# Fitting a minibinder to a cyanobacterial chemotaxis protein

The site on this chemotaxis protein from Cyanobacteriota posed a mixed chemical problem. Nonpolar and aromatic side chains, which favor burial, lay among carboxylates, hydroxyls and exposed backbone, which lose their water at a cost unless given polar partners. A 78-residue minibinder had to accommodate both. Nothing described here was measured: every structure and every effect on binding was a computed prediction.

Target sequence, possibly one domain of the protein: MDVTILLVDDSPTDAAILSAAFDDVGWQWPIQIAQTGDEALALLQQLDESANAHPQLILLDLNLPGKTGHEVLGEIKQNAVWQTIPTIVLSSSATRTDIDKSYQLHANAYITKPTHFSEYQVIAQKIHDFWLQTAQLPTNV

Starting binder: SVEAIIRNAARKARSVLREDGFEDEDIDAATDQFIDDVLDGDEEYGADAEDIEGMSKSETLLAFLHFAKVKREEAAAQ

Co-folded model of the target and the binder:
């Protein structure tokens, strides 16, 4: 089971928007969707146990039901294996507090969700070009 | 046509929107409103007719999903 991007977002509509944006920029690999923080963490644990590839990239919404995005981020970055996965916060919040806390929890980047549909294409293109094409990502071993 | 393109995107979006709690009546209303806005050239929420004609199916789906989300958020704020 190869998971290339893990998208953690509780909104099926937001997940579909991002998936369509990545499809439009030509991303052809699977995007795995977790609707809660616990689902995301359980998936990562399952991949540990089954010797399957970990995601090359995590896109993490802060506003999740139950376990918050900052709590999920903290657990990811405190785990010896998962901490190496680039984790980008993608949130509607642009507050200094949320941005600073995310970096204090070792987020690799913070991107504010745009208010116009065409900006989603721009963001998907930038993530694709840098994180998925240019950057050397850690292996799943 | 522009209308046919948008209705096709709305058809593909319907199951995802239902999963997110949209009523069919609201999906239909958002579809009609998006078509009207595109044909009137109101670019505040989306694209004009020239934009739609030049967009891929994925771009059109993205635009419609975003429009529907924004319209629900506006209704909830009232």
């Amino acid at each position: 089971m190869d998971v290339t991007i893990l998208l953690v977002d509780d909104s099926p509509t937001d997940a579909a928007i991002l998936s369509a944006a990545f499809d439009d920029v030509g991303w052809q690999w699977p995007i795995q969707i977790a609707q809660t923080g616990d689902e995301a963490l359980a998936l990562l644990q399952q991949l540990d146990e089954s010797a399957n590839a970990h995601p090359q990239l995590i896109l993490l919404d802060l506003n999740l039901p139950g376990k918050t995005g900052h709590e999920v981020l903290g657990e990811i970055k405190q785990n010896a294996v998962w901490q190496t996965i680039p984790t980008i916060v993608l949130s509607s919040s642009a507050t200094r507090t949320d941005i600073d806390k995310s970096y204090q929890l070792h987020a690799n980047a913070y991107i504010t969700k745009p208010t116009h549909f065409s900006e989603y294409q721009v963001i998907a293109q930038k993530i694709h070009d840098f994180w998925l094409q240019t950057a050397q990502l850690p292996t799943n071993v | 046509s522009v209308e046919a393109i948008i209705r096709n995107a709305a058809r593909k979006a319907r199951s995802v929107l239902r999963e997110d709690g949209f009523e069919d009546e609201d999906i239909d209303a958002a579809t009609d409103q998006f078509i009207d806005d595109v044909l009137d050239g109101d670019e505040e929420y989306g694209a004009d007719a020239e934009d739609i004609e030049g967009m891929s199916k994925s771009e059109t789906l993205l635009a419609f999903l975003h429009f529907a989300k924004v319209k629900r958020e506006e209704a909830a704020a009232q």

Initially, the binder's helix 1 met the target around Ser11, Pro12 and Thr13. Its helix 4 crossed the target's Ile17, Ala20, Ala21, Phe117 and Tyr120, with the acidic Asp14 on one side and Asp23 and Asp24 on the other. Each variant was built from and compared with the running best, at first the starting design. All mutations were in the binder.

## V16L and D20S

V16L with D20S was predicted to diminish binding sharply, leaving no reliable pose. In helix 1, Val16 had rested on the target's Pro12 and Ala16, while Asp20 hydrogen-bonded to the target's Ser11 and Thr13, including the Thr13 backbone. Serine probably could not replace that carboxylate network, though leucine might also have crowded the surface.

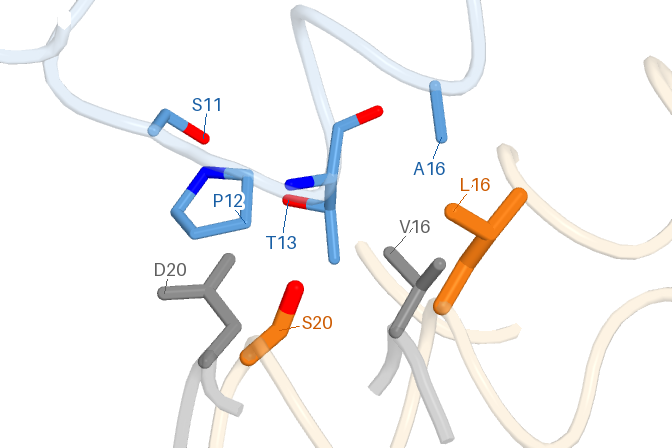
D20S and V16L beside target Ser11, Pro12, Thr13 and Ala16, with old side chains gray, new ones orange and target residues blue. Dashes in these pictures mark polar contacts in a single prediction; the text goes by what most predictions agree on, which may be fewer bonds.

## L17P, D20L and E59P

The combination of L17P, D20L and E59P was expected to hurt badly. No dependable complex emerged. Leucine could not supply Asp20's hydrogen bonds, and prolines, which tend to break helices, replaced Leu17 against the target's Thr13 and Glu59 in helix 4. Any of these could have been responsible.

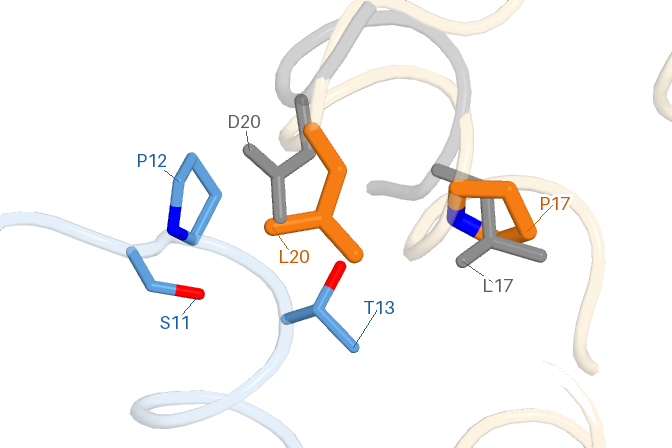
D20L and L17P near target Ser11, Pro12 and Thr13, with the variant laid onto the earlier pose.

## L17R and E59D

A variant carrying L17R and E59D was predicted to bind far worse, and its placement was uncertain. Arginine put a charge where leucine had covered the target's Thr13. Aspartate kept Glu59's negative charge near the target's Asp24, but was perhaps too short to retain its hydrogen bond to target Gln121.

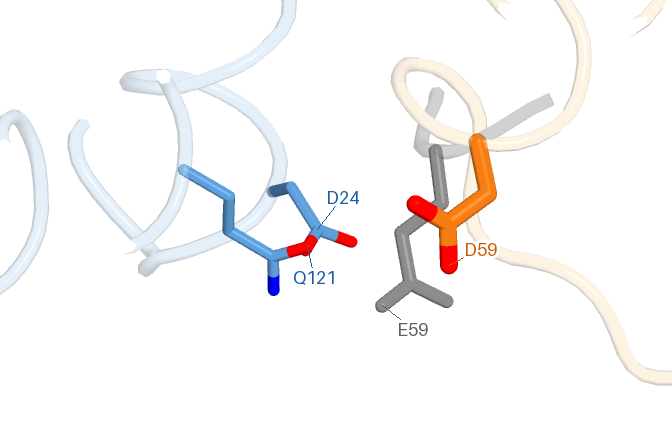
E59D beside target Asp24 and Gln121.

## V16A, S58N and L65I

Together, V16A, S58N and L65I were predicted to diminish binding greatly, with no well-defined pose. Ser58 had hydrogen-bonded to the target's Asp23, and Leu65 had lain across target Thr13, Ala16 and Ile17. Trimming Val16 while introducing a β-branched residue at 65 may have spoiled the fit around the target's Ala16, which both had touched.

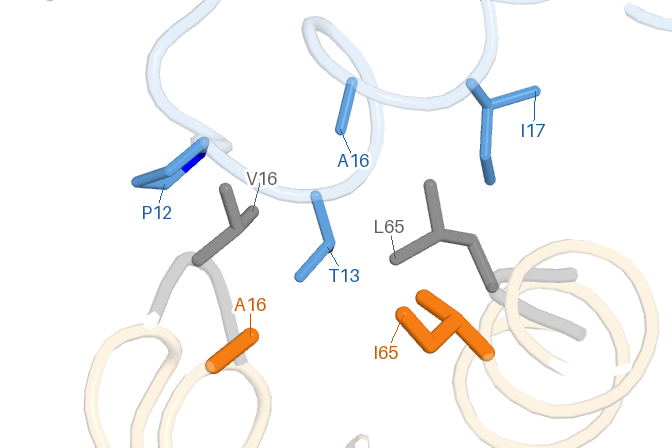
L65I and V16A near target Pro12, Thr13, Ala16 and Ile17.

## V16Q, E59K and L61F

V16Q, E59K and L61F were jointly expected to hurt severely. The binder found no convincing position. Lysine should have complemented the target's Asp24, but glutamine made a nonpolar contact polar, and phenylalanine added bulk where Leu61 had only grazed target Ala20. Those changes may have masked any electrostatic benefit.

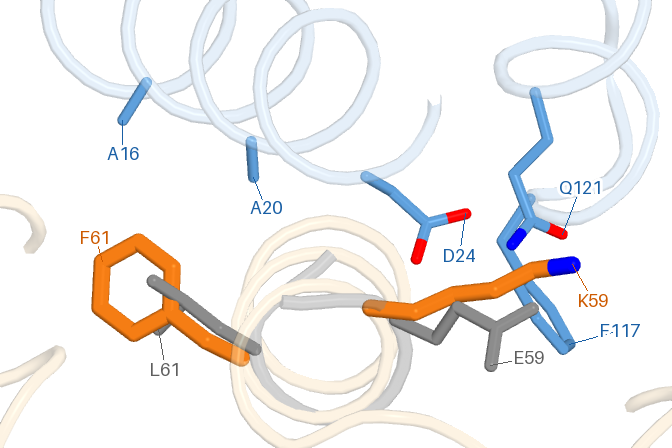
E59K and L61F, laid onto the earlier pose, near target Ala16, Ala20, Asp24, Phe117 and Gln121.

## L17K, E59L and L62Y

With L17K, E59L and L62Y, the binder was predicted to bind much worse, again without a trustworthy pose. Leu62 had nestled among the target's Ala20, Ala21, Phe117 and Tyr120, a space possibly too tight for tyrosine. The variant also charged position 17 and gave up Glu59's hydrogen bond, so the cause remained open.

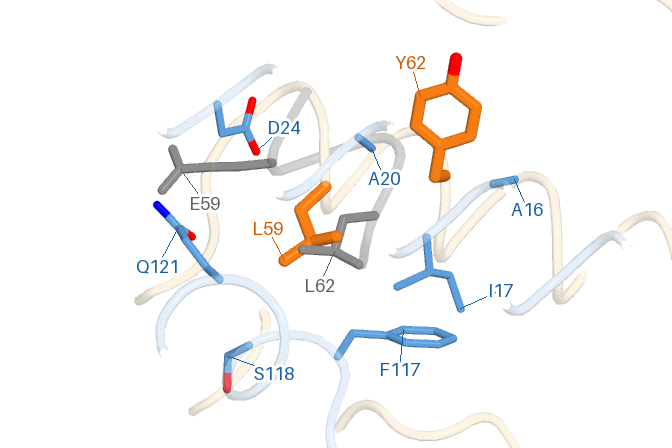
L62Y and E59L near target Ala16, Ile17, Ala20, Asp24, Phe117 and Gln121.

## D42N and E59R

D42N paired with E59R was predicted to boost binding. Arg59 formed a salt bridge with the target's Asp24, where glutamate had placed a like charge. That reversal plausibly outweighed the lost hydrogen bond to target Gln121 and some lost packing elsewhere. Loop residue 42 had no persistent target contact either way, though it also shed a negative charge. This variant became the running best.

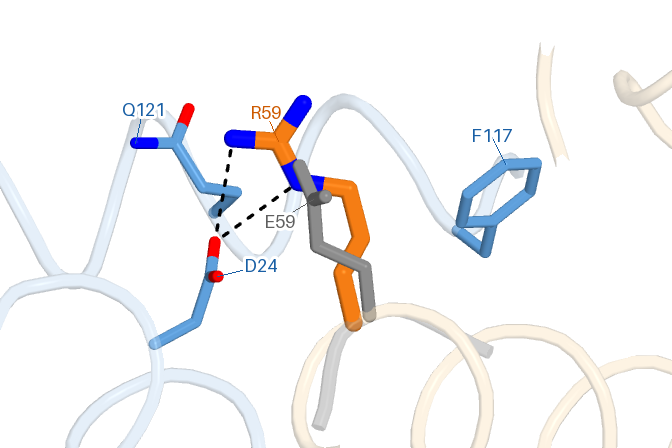
E59R beside target Asp24, Phe117 and Gln121.

## V38S, S58A and T60S

The set V38S, S58A and T60S was expected to help, and was carried forward. Ala58 lay against the target's Asp23 and Asp24 as serine had, while positions 38 and 60 stayed off the target. The binder's loop gained backbone hydrogen bonds from Glu43 and Gly46 to target His116, although His66 lost its bond to the target's Thr115 backbone. Alanine's preference for helices may have contributed, but the benefit seemed indirect.

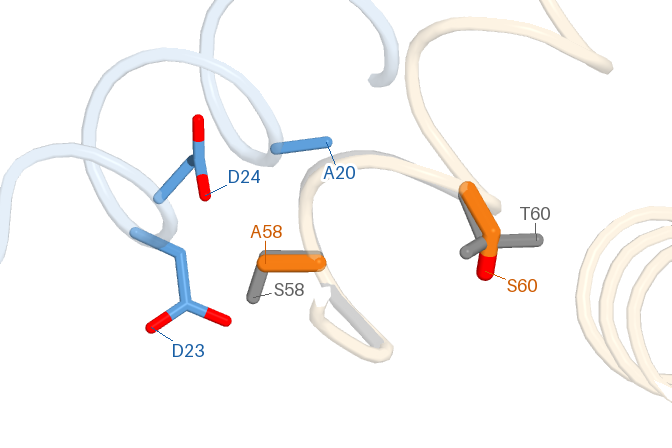
S58A and T60S near target Ala20, Asp23 and Asp24.

## E19N and Y45I

For E19N with Y45I, the prediction was far worse binding. The shorter Asn19 lost Glu19's contact with the target's Pro12, and Ile45 lost tyrosine's light touch on target Thr115, His116 and Phe117. The loop's hydrogen bonds to His116 also vanished, suggesting that Tyr45 had helped hold the loop in shape.

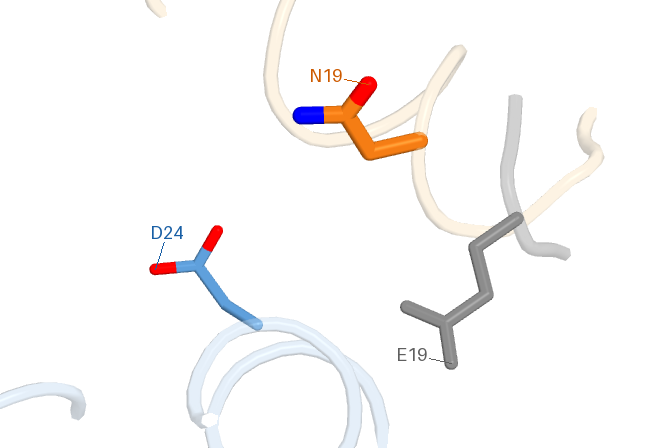
E19N and target Asp24, with the old binder laid onto the new pose.

## M55D, A58I and R59N

M55D, A58I and R59N together were predicted to diminish binding steeply, and no credible pose remained. Met55 and Arg59 had both leaned on the target's Phe117, a ring poorly suited to short polar replacements. Isoleucine also added nonpolar bulk beside target Asp23 and Asp24. The individual costs could not be separated.

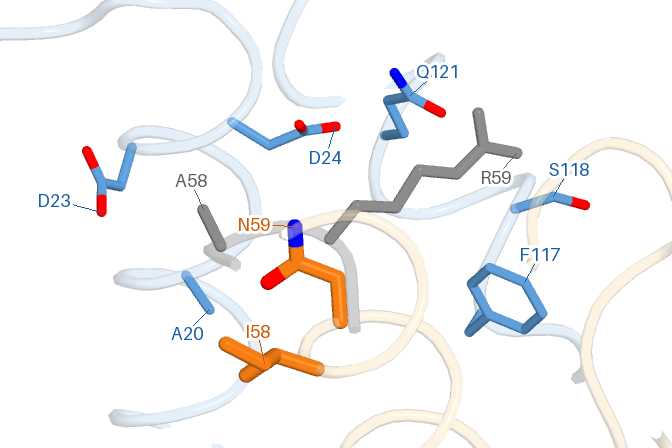
R59N and A58I, laid onto the earlier pose, near target Ala20, Asp23, Asp24, Phe117 and Gln121.

## E43M, Y45S and R59E

Combining E43M, Y45S and R59E was expected to hurt. Glu59 regained its hydrogen bond to the target's Gln121, but also the like-charge approach to target Asp24. The altered loop lost its backbone bonds to target His116, as it had when Tyr45 was previously replaced. Both changes probably mattered.

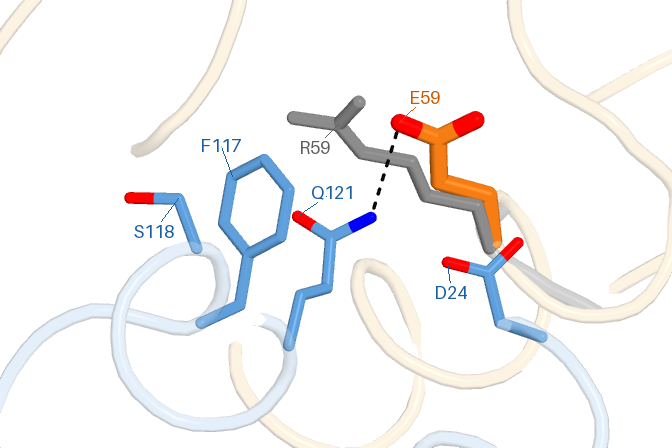
R59E beside target Asp24, Phe117 and Gln121.

## K12R, D26T, I52L and R59Q

The variant with K12R, D26T, I52L and R59Q was predicted to bind worse. Only position 59 touched the target steadily. Glutamine still met target Asp24, but lacked arginine's charge and its contact with target Phe117, making R59Q the likeliest cause. The binder's Leu61 also left target Ala20.

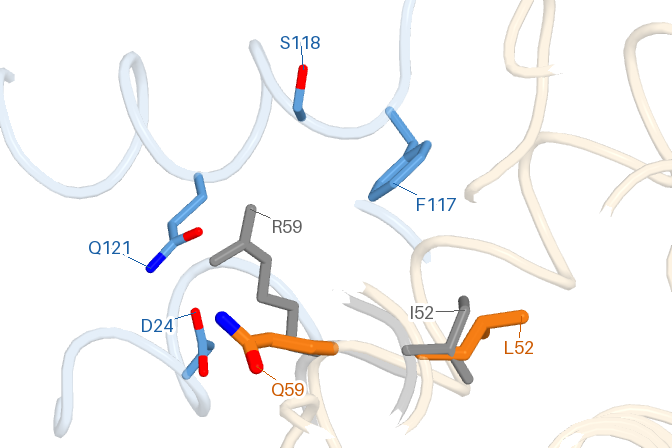
R59Q and I52L with target Asp24, Phe117 and Gln121.

## E19Q, R59N and L62I

E19Q, R59N and L62I, taken together, were predicted to diminish binding. Gln19 preserved the contact with the target's Pro12, and Asn59 hydrogen-bonded to target Asp24 but no longer reached Phe117. Ile62 touched the target's Ala20 while losing leucine's contact with its Ile17. Lost charge and altered packing were both plausible causes.

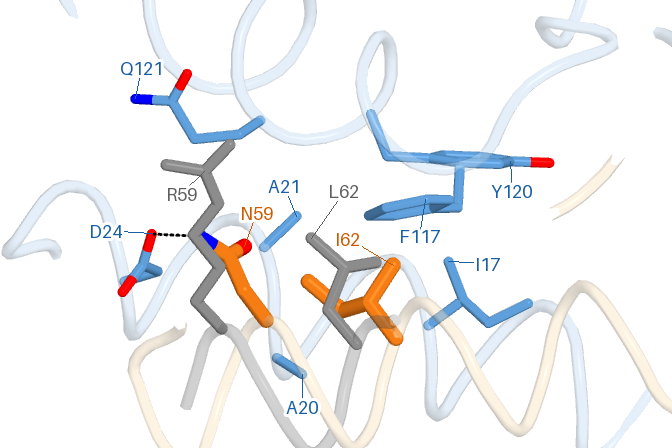
L62I and R59N among target Ile17, Ala20, Ala21, Asp24, Phe117, Tyr120 and Gln121.

## K12R, D40S and V70A

K12R, D40S and V70A were expected to leave binding about the same, and were not kept. None of these positions touched the target consistently, before or after. Small shifts in the binder's packing around target Thr13 and Thr115 apparently mattered little.

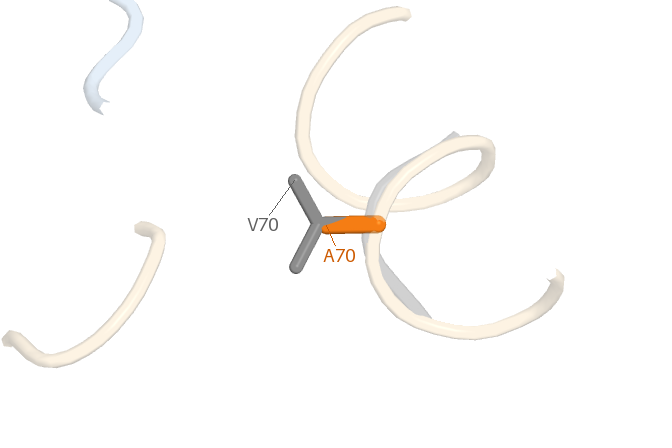
V70A, with no target residue close enough to be drawn.

## E19N and L62I

Pairing E19N with L62I was expected to hurt. Asn19 only brushed the target's Pro12, and Ile62 lost contact with target Ile17 and Tyr120. As in the earlier L62I variant, the binder's Ala58 and Leu61 lost contact with target Asp23 and Ala20, respectively. The repetition suggested that β-branching at 62 unseated helix 4, even with Arg59 present.

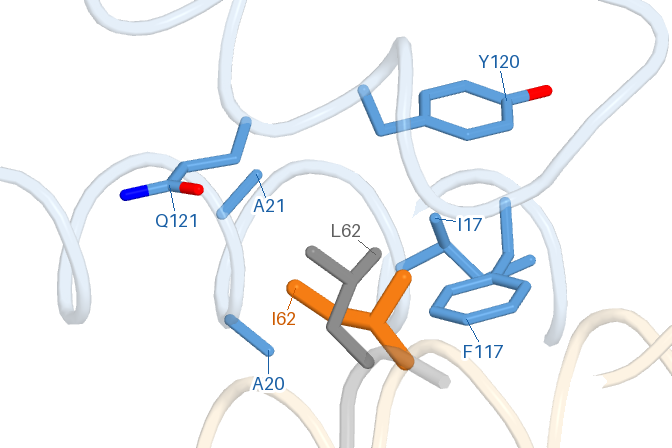
L62I among target Ile17, Ala20, Ala21, Phe117, Tyr120 and Gln121.

## E44K and K69E

Two charge reversals, E44K and K69E, were predicted to diminish binding drastically, leaving the pose unresolved. Lys69 had formed a salt bridge with the target's Asp14, which glutamate would repel. Since Glu44 had merely skimmed target His116, K69E was the stronger suspect.

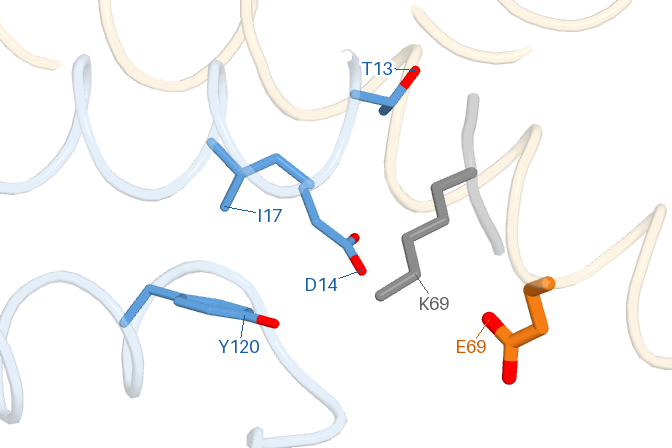
K69E, laid onto the earlier pose, near target Thr13, Asp14, Ile17 and Tyr120.

## L39R, D51E, H66S and F67Y

With L39R, D51E, H66S and F67Y, the binder was predicted to bind better. His66 had packed broadly against the target's Ile17 and its Thr115 to Tyr120 stretch. The smaller Ser66 hydrogen-bonded to the backbone of target Thr115 and Phe117, while Lys69 reached target Ile17 and Val70 reached Thr115. Glu51 only grazed target Phe117, and Arg39 and Tyr67 made no lasting contact. A closer fit around serine was a reasonable but untested explanation. All four mutations entered the running best.

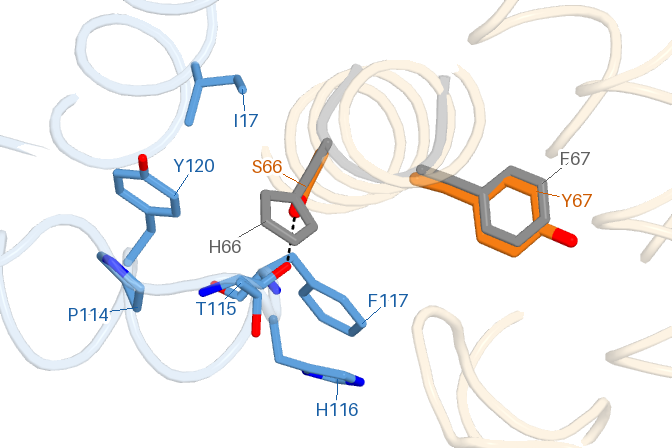
H66S and F67Y near target Ile17, Pro114, Thr115, His116, Phe117 and Tyr120.

## M55F and R59S

M55F with R59S was predicted to bind far worse. Phe55 touched the target's Phe117 as methionine had, but Ser59 offered target Asp24 a hydrogen bond in place of a salt bridge. The binder's Glu43 also lost its backbone bond to target His116. Weaker charge pairing and a loop disturbed by the new ring may both have contributed.

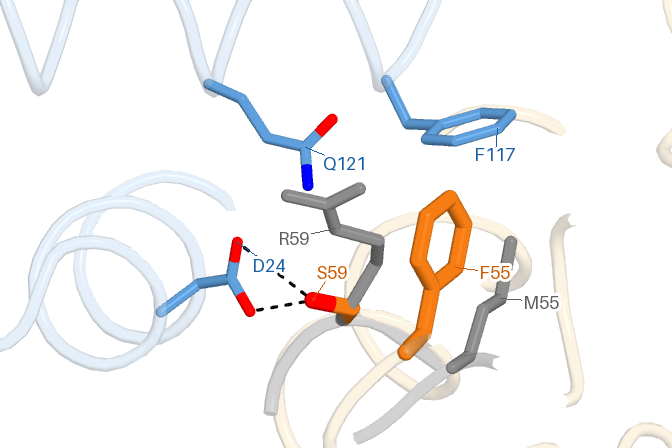
R59S and M55F beside target Asp24, Phe117 and Gln121.

## The resulting design

The best design overall carried V38S, L39R, D42N, D51E, S58A, E59R, T60S, H66S and F67Y. It was predicted to bind far better than the start, with a confidently modelled interface.

Final binder: SVEAIIRNAARKARSVLREDGFEDEDIDAATDQFIDDSRDGNEEYGADAEEIEGMSKARSLLAFLSYAKVKREEAAAQ

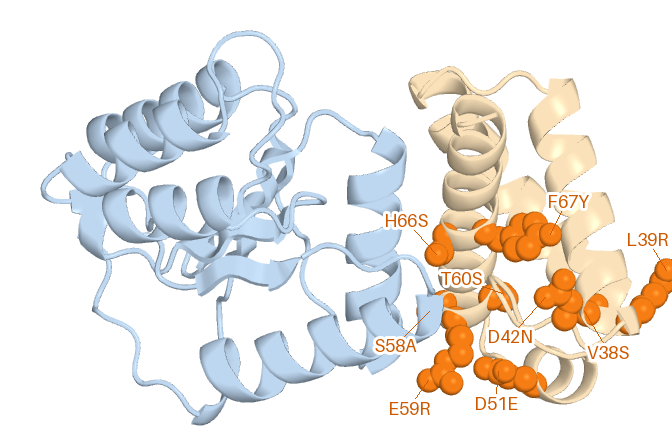
The final complex, with the target pale blue, the binder pale orange and side chains that differ from the start as orange spheres.

## What the target asked of a binder

The predictions favored a nonpolar center flanked by positive charges. On helix 4, Leu62 and Leu65, supported by Leu61 and Ala63, covered the patch formed by target Ala16, Ile17, Ala20, Ala21 and Phe117. Arg59 paired with the target's Asp24, and Lys69 with its Asp14. Small residues suited positions 58 and 66, with Ser66 bonding to exposed target backbone.

On helix 1, the favored arrangement kept Val16, Leu17 and Glu19 against the target's Pro12 and Thr13, with Asp20 accepting hydrogen bonds from target Ser11 and Thr13. In the binder's loops, it kept Met55 on target Phe117, and Tyr45 beside the backbone that bonded to target His116.

The predictions argued against acidic residues at 59 or 69, neutral substitutes for Arg59, β-branching or added bulk at 62, charges at 17, helical prolines and loss of Asp20. Because mutations always arrived in groups, these preferences remained inferences, best supported where a pattern recurred, as at positions 59 and 62.